Target: THO complex subunit 1 (Amniota).

Target sequence: MTGEQIESFAIRLGEQWKALAPYLEMKDSDIRQIELDSEDMKMRAKQLLVAWQDQEGAHATPENLITALNKAGLSDLAESLTNDTDSSS

Starting minibinder sequence: SEREERIRRAIMIVENMILALVRMQRKIAAIIENAKDEGERKKYERKFEVATEYIKFLNYLKKELQEELN

Predicted starting complex, target first:
């Protein structure tokens, strides 16, 4: 995902970042550190997404994020992300 | 206004600095977890603490800049 896509999605993810984090394989210590390092939910969500990208490298795809969102019960956000990344057809 | 645009740009720069430090902090944490001796562990634990202090300061600076827009 691009930096612009991460920024846009982080705003929409907001406080739901904590519900998503386990499905991006973040440890409890990672979650606590994100809470310690940031005071607002946009920045926490952004930190989560960037941490996931750094951890997964080439596997940090929109498709894998959508899968994680659906597993977390955040299907509305998953659908939103699909529309943002639509290559159209 | 020009002043508000400069403040918004400064906030964006500070946010990017925070993210860079957080990414570095995660790398330092991995080094600590995999440290082979106490010397290496303590060196990087100190670096982790320094990064934490910079992140705290930058969060404070961001808050002050946001107050300037109000």
């Amino acid at each position: 995902m691009t930096g612009e896509q991460i920024e846009s999605f982080a705003i929409r993810l907001g406080e739901q970042w904590k519900a998503l984090a386990p499905y991006l394989e973040m440890k409890d210590s990672d979650i606590r550190q994100i809470e310690l390092d940031s005071e607002d939910m946009k920045m926490r969500a952004k930190q989560l997404l960037v941490a996931w990208q750094d951890q997964e490298g080439a596997h940090a795809t929109p498709e894998n994020l959508i899968t994680a969102l659906n597993k977390a019960g955040l299907s509305d956000l998953a659908e939103s992300l699909t529309n943002d990344t639509d290559s159209s057809s | 206004s020009e002043r508000e645009e400069r403040i918004r740009r400064a906030i964006m720069i500070v946010e990017n600095m925070i993210l860079a430090l957080v990414r570095m902090q995660r790398k330092i944490a991995a080094i600590i977890e995999n440290a082979k001796d106490e010397g290496e562990r303590k060196k990087y634990e100190r670096k982790f603490e320094v990064a934490t202090e910079y992140i705290k300061f930058l969060n404070y600076l961001k808050k002050e800049l946001q107050e300037e827009l109000n």

All structures and effects on binding were computed, not measured.

## Step 1: A30R/F48H

For binding to the target, A30R/F48H was predicted to be beneficial. On binder helix 1, A30 had made no stable contact, whereas R30 just reached target Q55. On helix 2, F48 had packed against target Q33, which H48 only grazed. These marginal contacts did not explain the gain, and neither change was tested alone. The variant became the parent.

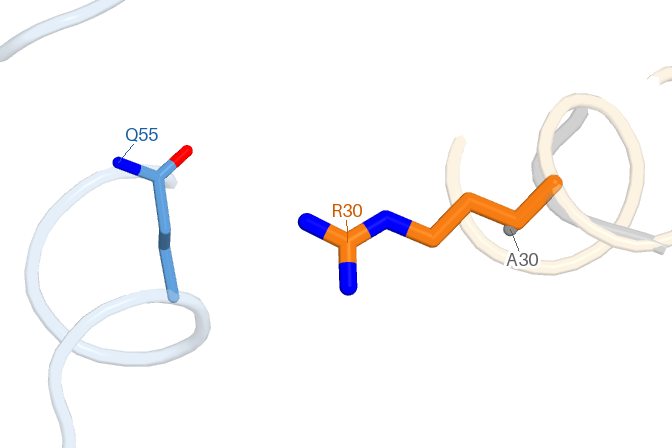
A30R beside target Q55, with the old side chain in gray, the new one in orange and the target residue in blue. These views use one predicted model apiece and draw its polar contacts as dashes; the text goes by what most predictions agree on, which may be fewer bonds.

## Step 2: R6K

With R6K, predicted binding held steady. Neither arginine nor lysine made a lasting target contact from this helix 1 position, and the positive charge was conserved. The parent kept R6.

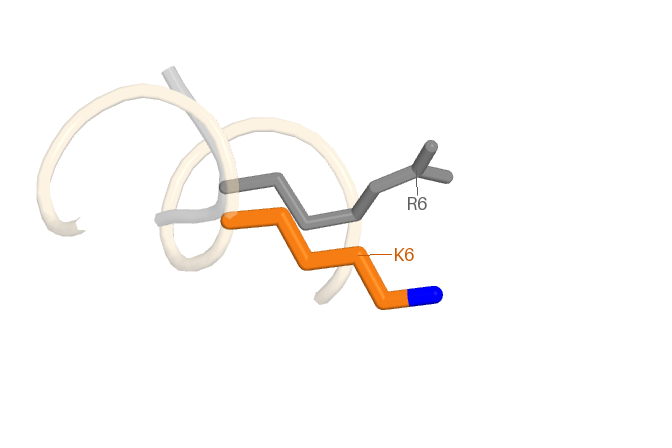
R6K, with no target residue near enough to be drawn.

## Step 3: E15L/L19I

Against E15L/L19I, the parent was predicted to be much the better binder. On helix 1, E15 had formed a salt bridge with target K42 and packed against M43, although it lay near the like-charged D40. Binder L19 had rested against target K46, Q47 and V50. The variant could not be placed reliably on the target. Loss of the charge pair, a poor fit of β-branched isoleucine, or both may have been responsible.

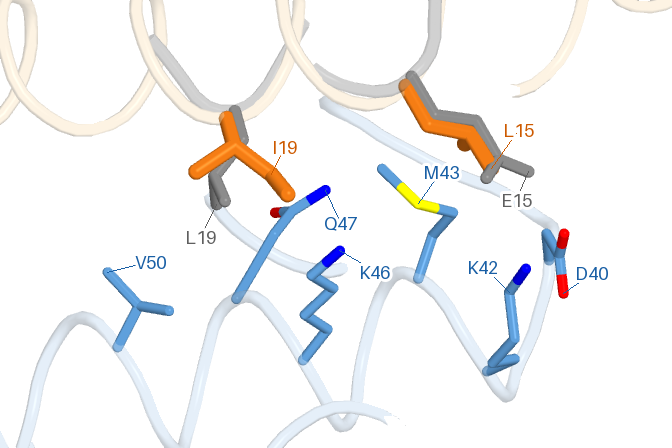
E15L/L19I laid onto the parent's pose, with target D40, K42, M43, K46, Q47 and V50.

## Step 4: L19M/R26I

L19M/R26I came out far behind the parent in modelled binding. Binder L19 had lain against target K46, Q47 and V50, and R26, two turns along helix 1, against target A51. No dependable binding mode emerged. The changes made one side chain more flexible and the other shorter and uncharged, but their effects could not be separated.

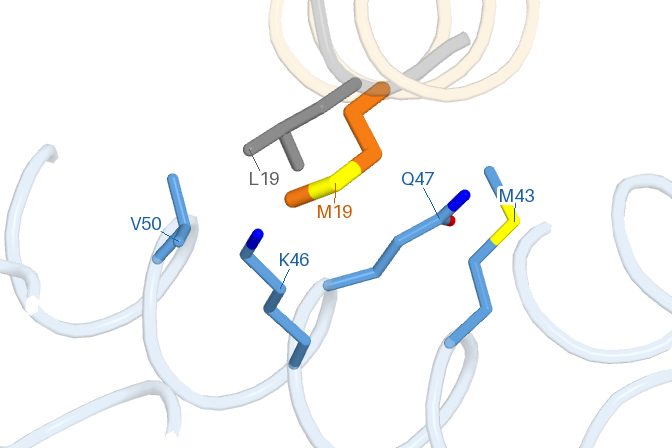
L19M with target M43, K46, Q47 and V50.

## Step 5: Q25L/A29N

Q25L/A29N left the design a much weaker predicted binder. On helix 1, Q25 had packed against target Q33 and hydrogen-bonded to D37, while A29 had no regular partner. The variant's position on the target was uncertain, so no new contacts could be assigned.

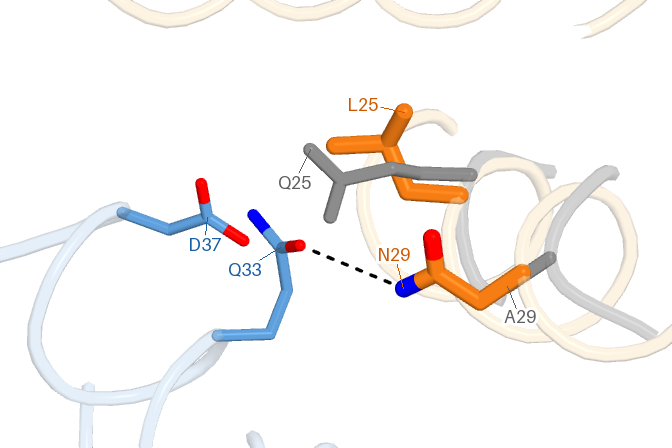
Q25L/A29N with target Q33 and D37.

## Step 6: Q25L

In terms of computed binding, Q25L alone was a large setback relative to the parent, and again no reliable complex was obtained. Leucine offered similar bulk for packing against target Q33 but could not donate a hydrogen bond to target D37. This suggested that the polar patch required the amide of binder Q25.

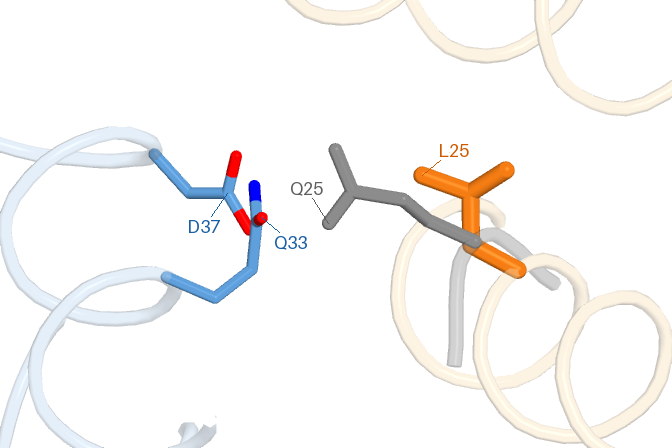
Q25L with target Q33 and D37.

## Step 7: A29N

A29N alone was predicted to be very harmful to binding. Neither residue contacted the target consistently, but binder Q25, one turn away, lost both its packing against target Q33 and its hydrogen bond to D37. The effect therefore appeared indirect. Asparagine favors helices less than alanine does and may have disturbed this stretch of helix 1.

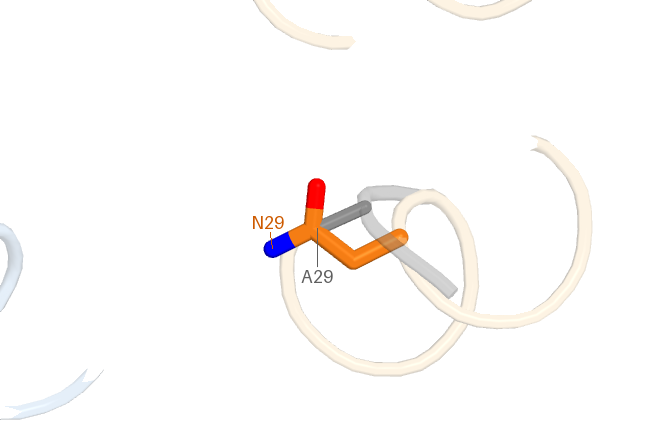
A29N, with no target residue within drawing range.

## Step 8: I18N/R23E

With I18N/R23E, modelled binding deteriorated sharply. On helix 1, I18 had packed against target M43, and R23 had lain against target V50 while forming a salt bridge with D54. The variant had no well-defined placement. A polar amide would be a poor partner for methionine, and glutamate would probably repel D54, so either change could have contributed.

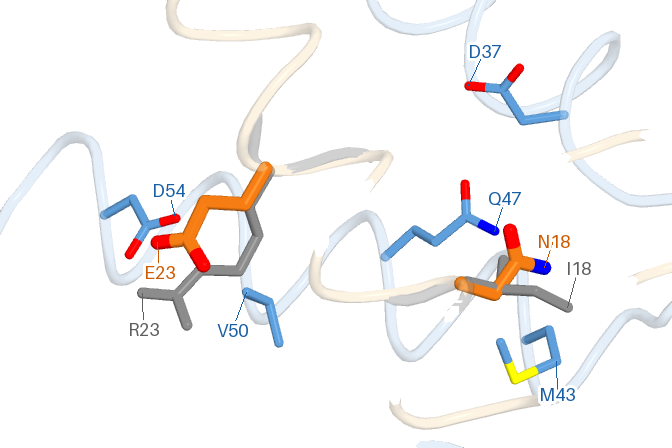
I18N/R23E laid onto the parent's pose, with target D37, M43, Q47, V50 and D54.

## Step 9: K62F

Compared with K62F, the parent was expected to bind far better. On helix 2, K62 had formed a salt bridge with target D40, whereas F62 packed against target M43. Binder E15 switched its salt bridge from target K42 to K46, and binder T52 gained a hydrogen bond to target Q33. Binder L19 and V22 lost their packing against target Q47 and D37, respectively. The new contacts apparently did not make up for the lost charge pair and packing.

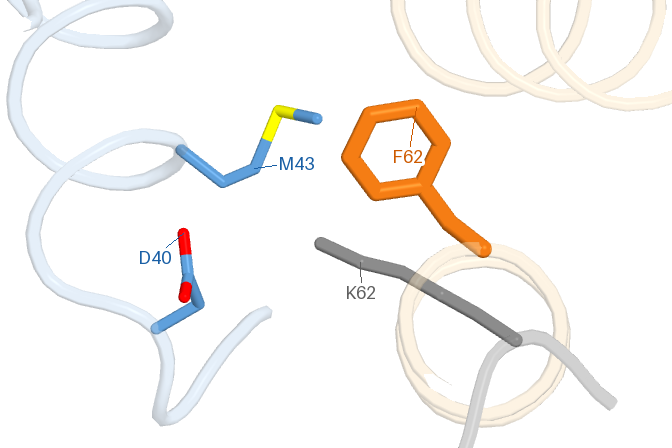
K62F with target D40 and M43.

## Step 10: E15R

E15R fell well behind the parent in predicted binding. Binder E15 had paired with target K42 and touched M43, and with arginine no trustworthy pose was found. Although the reversal removed a like-charge approach to target D40, it probably set a positive side chain against target K42 and K46.

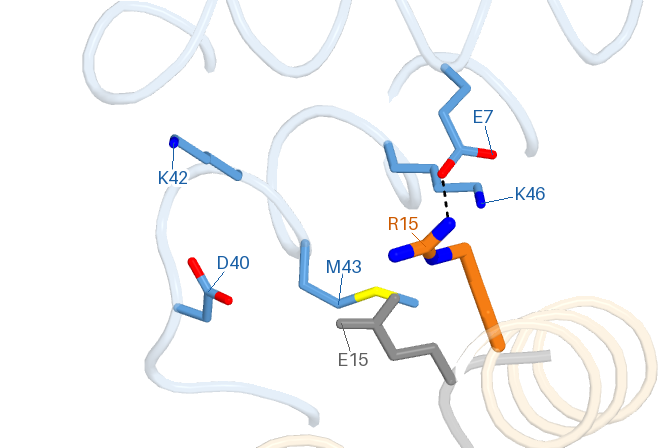
E15R with target E7, D40, K42, M43 and K46.

## Step 11: R23H/Q25H

R23H/Q25H made the design a far weaker binder in the calculations. Binder R23 had engaged target V50 and D54, and binder Q25 had engaged target Q33 and D37. The variant's binding mode was unresolved. Histidine, shorter than arginine and mostly neutral, was unlikely to preserve the D54 salt bridge, and its ring may not have reproduced the hydrogen bond of glutamine.

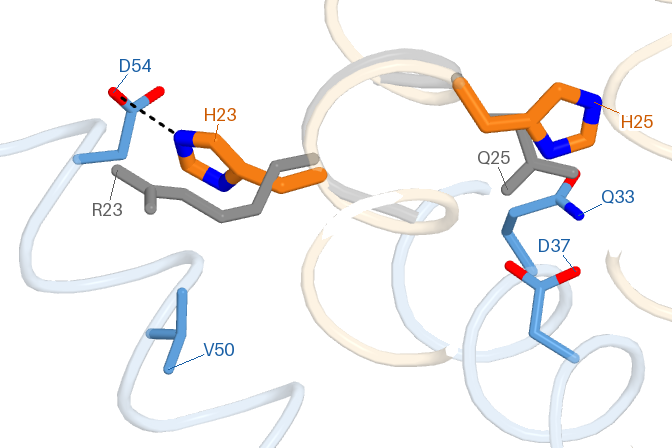
R23H/Q25H with target Q33, D37, V50 and D54.

## Step 12: R23N

In terms of predicted binding, R23N was a major loss relative to the parent, and the complex could not be modelled with confidence. Asparagine lacked both the charge to pair with target D54 and the long aliphatic stem to cover V50. This single change implicated binder R23 directly and was consistent with the paired changes that had put glutamate or histidine there.

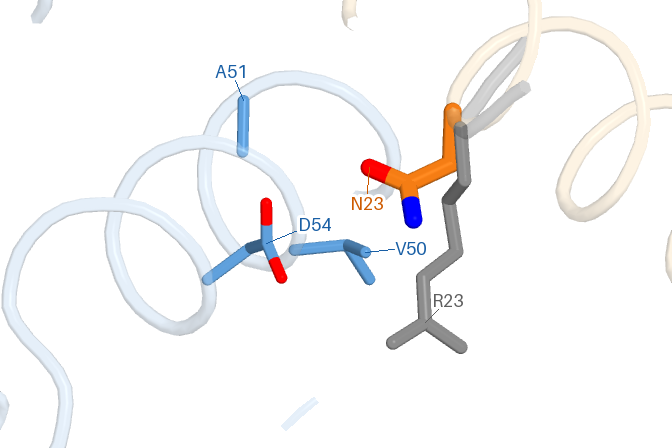
R23N with target V50, A51 and D54.

## Step 13: E33K

For binding to the target, E33K was computed to be strongly detrimental. Near the end of helix 1, E33 had formed a salt bridge with target K27, whereas K33 found no stable partner. The hydrogen bond from binder Q25 to target D37 also disappeared. Repulsion between the two lysines may have loosened this end of the interface.

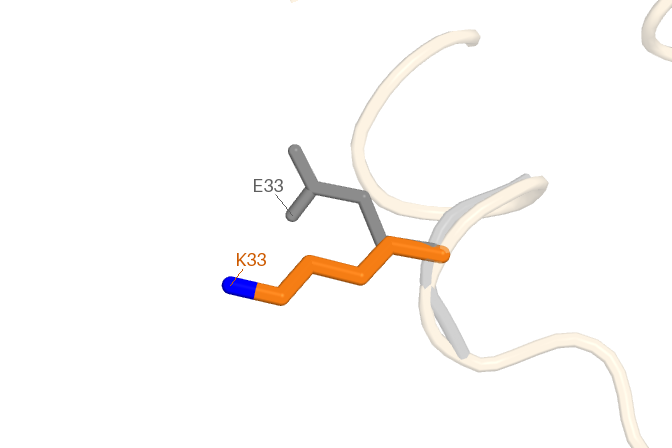
E33K with the parent laid onto the variant's pose and no target residue close enough to show.

## Step 14: E15A/L19M

With E15A/L19M, expected binding dropped steeply. Binder E15 had contacted target K42 and M43, and binder L19 had contacted target K46, Q47 and V50. No convincing pose remained. Alanine could not form the salt bridge, but methionine had also been present in the unfavorable L19M/R26I variant, so neither change could be singled out.

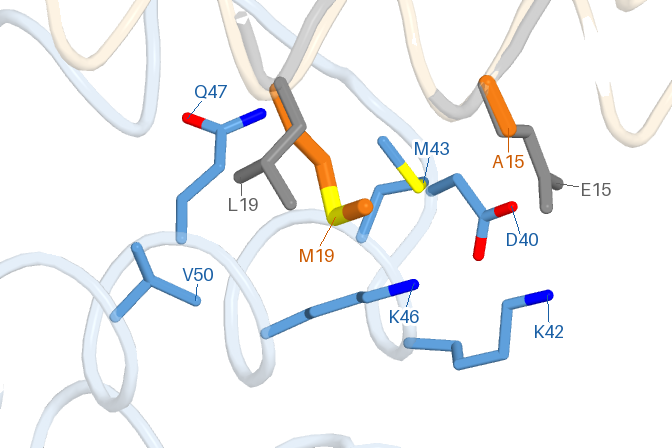
E15A/L19M laid onto the parent's pose, with target D40, K42, M43, K46, Q47 and V50.

## Step 15: R26E/R30L

Set against R26E/R30L, the parent remained by far the better predicted binder. On helix 1, R26 had packed against target A51 and R30 had brushed target Q55. The variant could not be positioned with any certainty. Removing two positive charges and adding a negative one may have been unfavorable near acidic target residues such as D30 and D54.

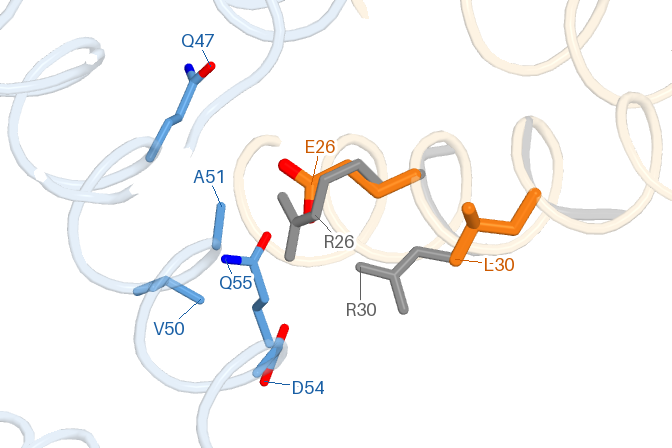
R26E/R30L laid onto the parent's pose, with target Q47, V50, A51, D54 and Q55.

## Step 16: E15D

E15D trailed the parent by a wide margin in computed binding. Binder D15 kept the negative charge but lost the salt bridge with target K42 and only skimmed M43. Binder L19 and V22 lost their packing against target Q47 and D37, respectively, while target Q33 gained packing from binder H48 and a hydrogen bond from binder T52. Aspartate is one methylene shorter than glutamate, so reach seemed to matter as well as charge.

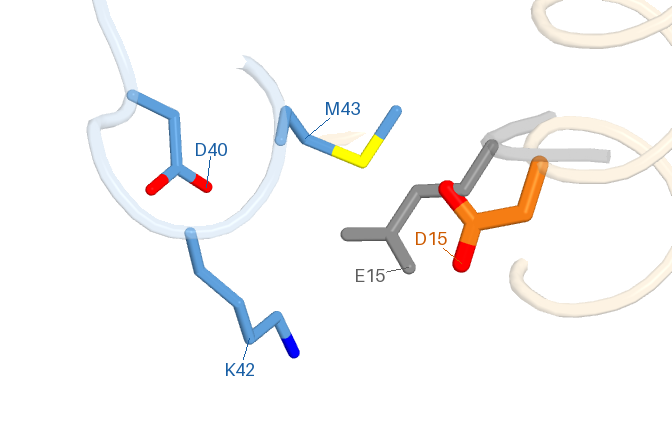
E15D with target D40, K42 and M43.

## Step 17: E15S/I18V

E15S/I18V yielded a much weaker modelled binder. In place of the glutamate's contacts with target K42 and M43, binder S15 made only a glancing contact with target K46. Binder V18 no longer reached target M43. The pose shifted, separating binder V22 from target D37 and breaking the salt bridge between binder K62 and target D40. Shortening both side chains probably left this end of the interface poorly anchored.

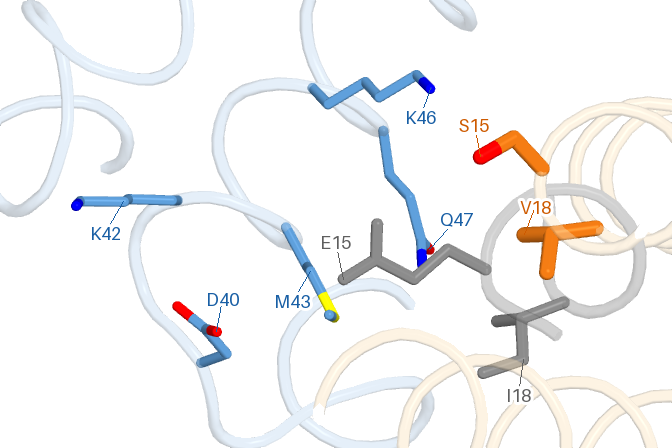
E15S/I18V with target D40, K42, M43, K46 and Q47.

## Step 18: V22G

In terms of predicted binding, V22G was a large improvement over the parent. On helix 1, V22 had packed against target D37 and Q47, whereas G22 scarcely touched Q47. However, binder I18 gained a backbone hydrogen bond to target Q47, binder E15 gained a salt bridge with target K46, and binder R26 packed against target D30. The salt bridge between binder E33 and target K27 was lost. Although glycine usually destabilizes helices, removing the side chain may have let helix 1 settle closer and given Q47 access to its backbone. The change was kept.

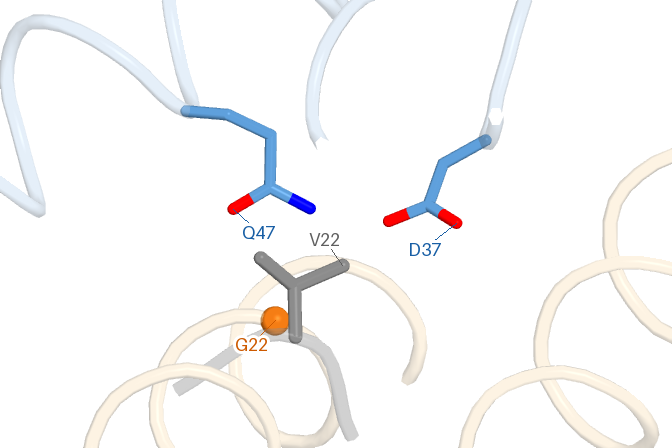
V22G with target D37 and Q47.

## Final design

The best design combined A30R/F48H with V22G and was predicted to bind far better than the starting design, with a confidently modelled interface.

Final sequence: SEREERIRRAIMIVENMILALGRMQRKIARIIENAKDEGERKKYERKHEVATEYIKFLNYLKKELQEELN

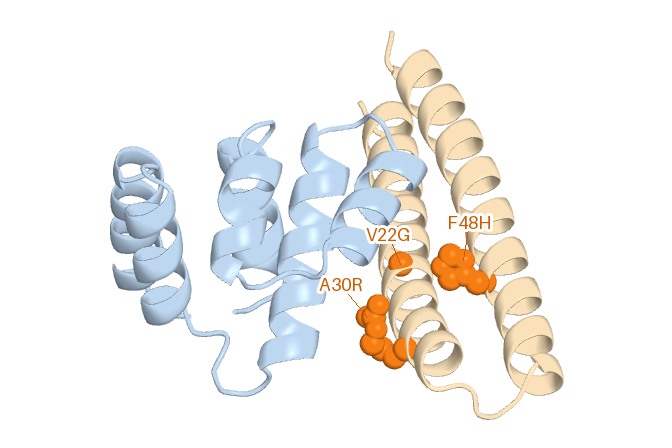
The final complex, with the target in pale blue, the binder in pale orange and the side chains that differ from the start as orange spheres.

The predictions favored an interface carried mainly by binder helix 1, with a compact nonpolar center. There, I18 and L19 covered target M43, and L19 also lay against target K46 and Q47, although neither binder residue was varied alone. Glycine was preferred to valine at position 22, apparently because clearance was worth more than direct packing.

Around this center, the models favored long, complementary polar side chains on the binder: glutamate at 15 for target K42 and K46, arginine at 23 for target V50 and D54, and glutamine at 25 for target Q33 and D37. In the final complex, binder R26 hydrogen-bonded to target Q47, and binder R30 paired with target D30 despite lying near K27. On helix 2, K62 paired with target D40, while the unvaried I55, K56 and N59 contacted target L36 or D37.

The single binder changes that the predictions disfavored were shortening or reversing the acid at 15, removing the long basic side chain at 23, placing hydrophobic residues at 25 or 62, and introducing asparagine at 29 or lysine at 33. Since the final design lacked the E33 salt bridge, avoiding a positive charge at that position may have mattered more than keeping the pair.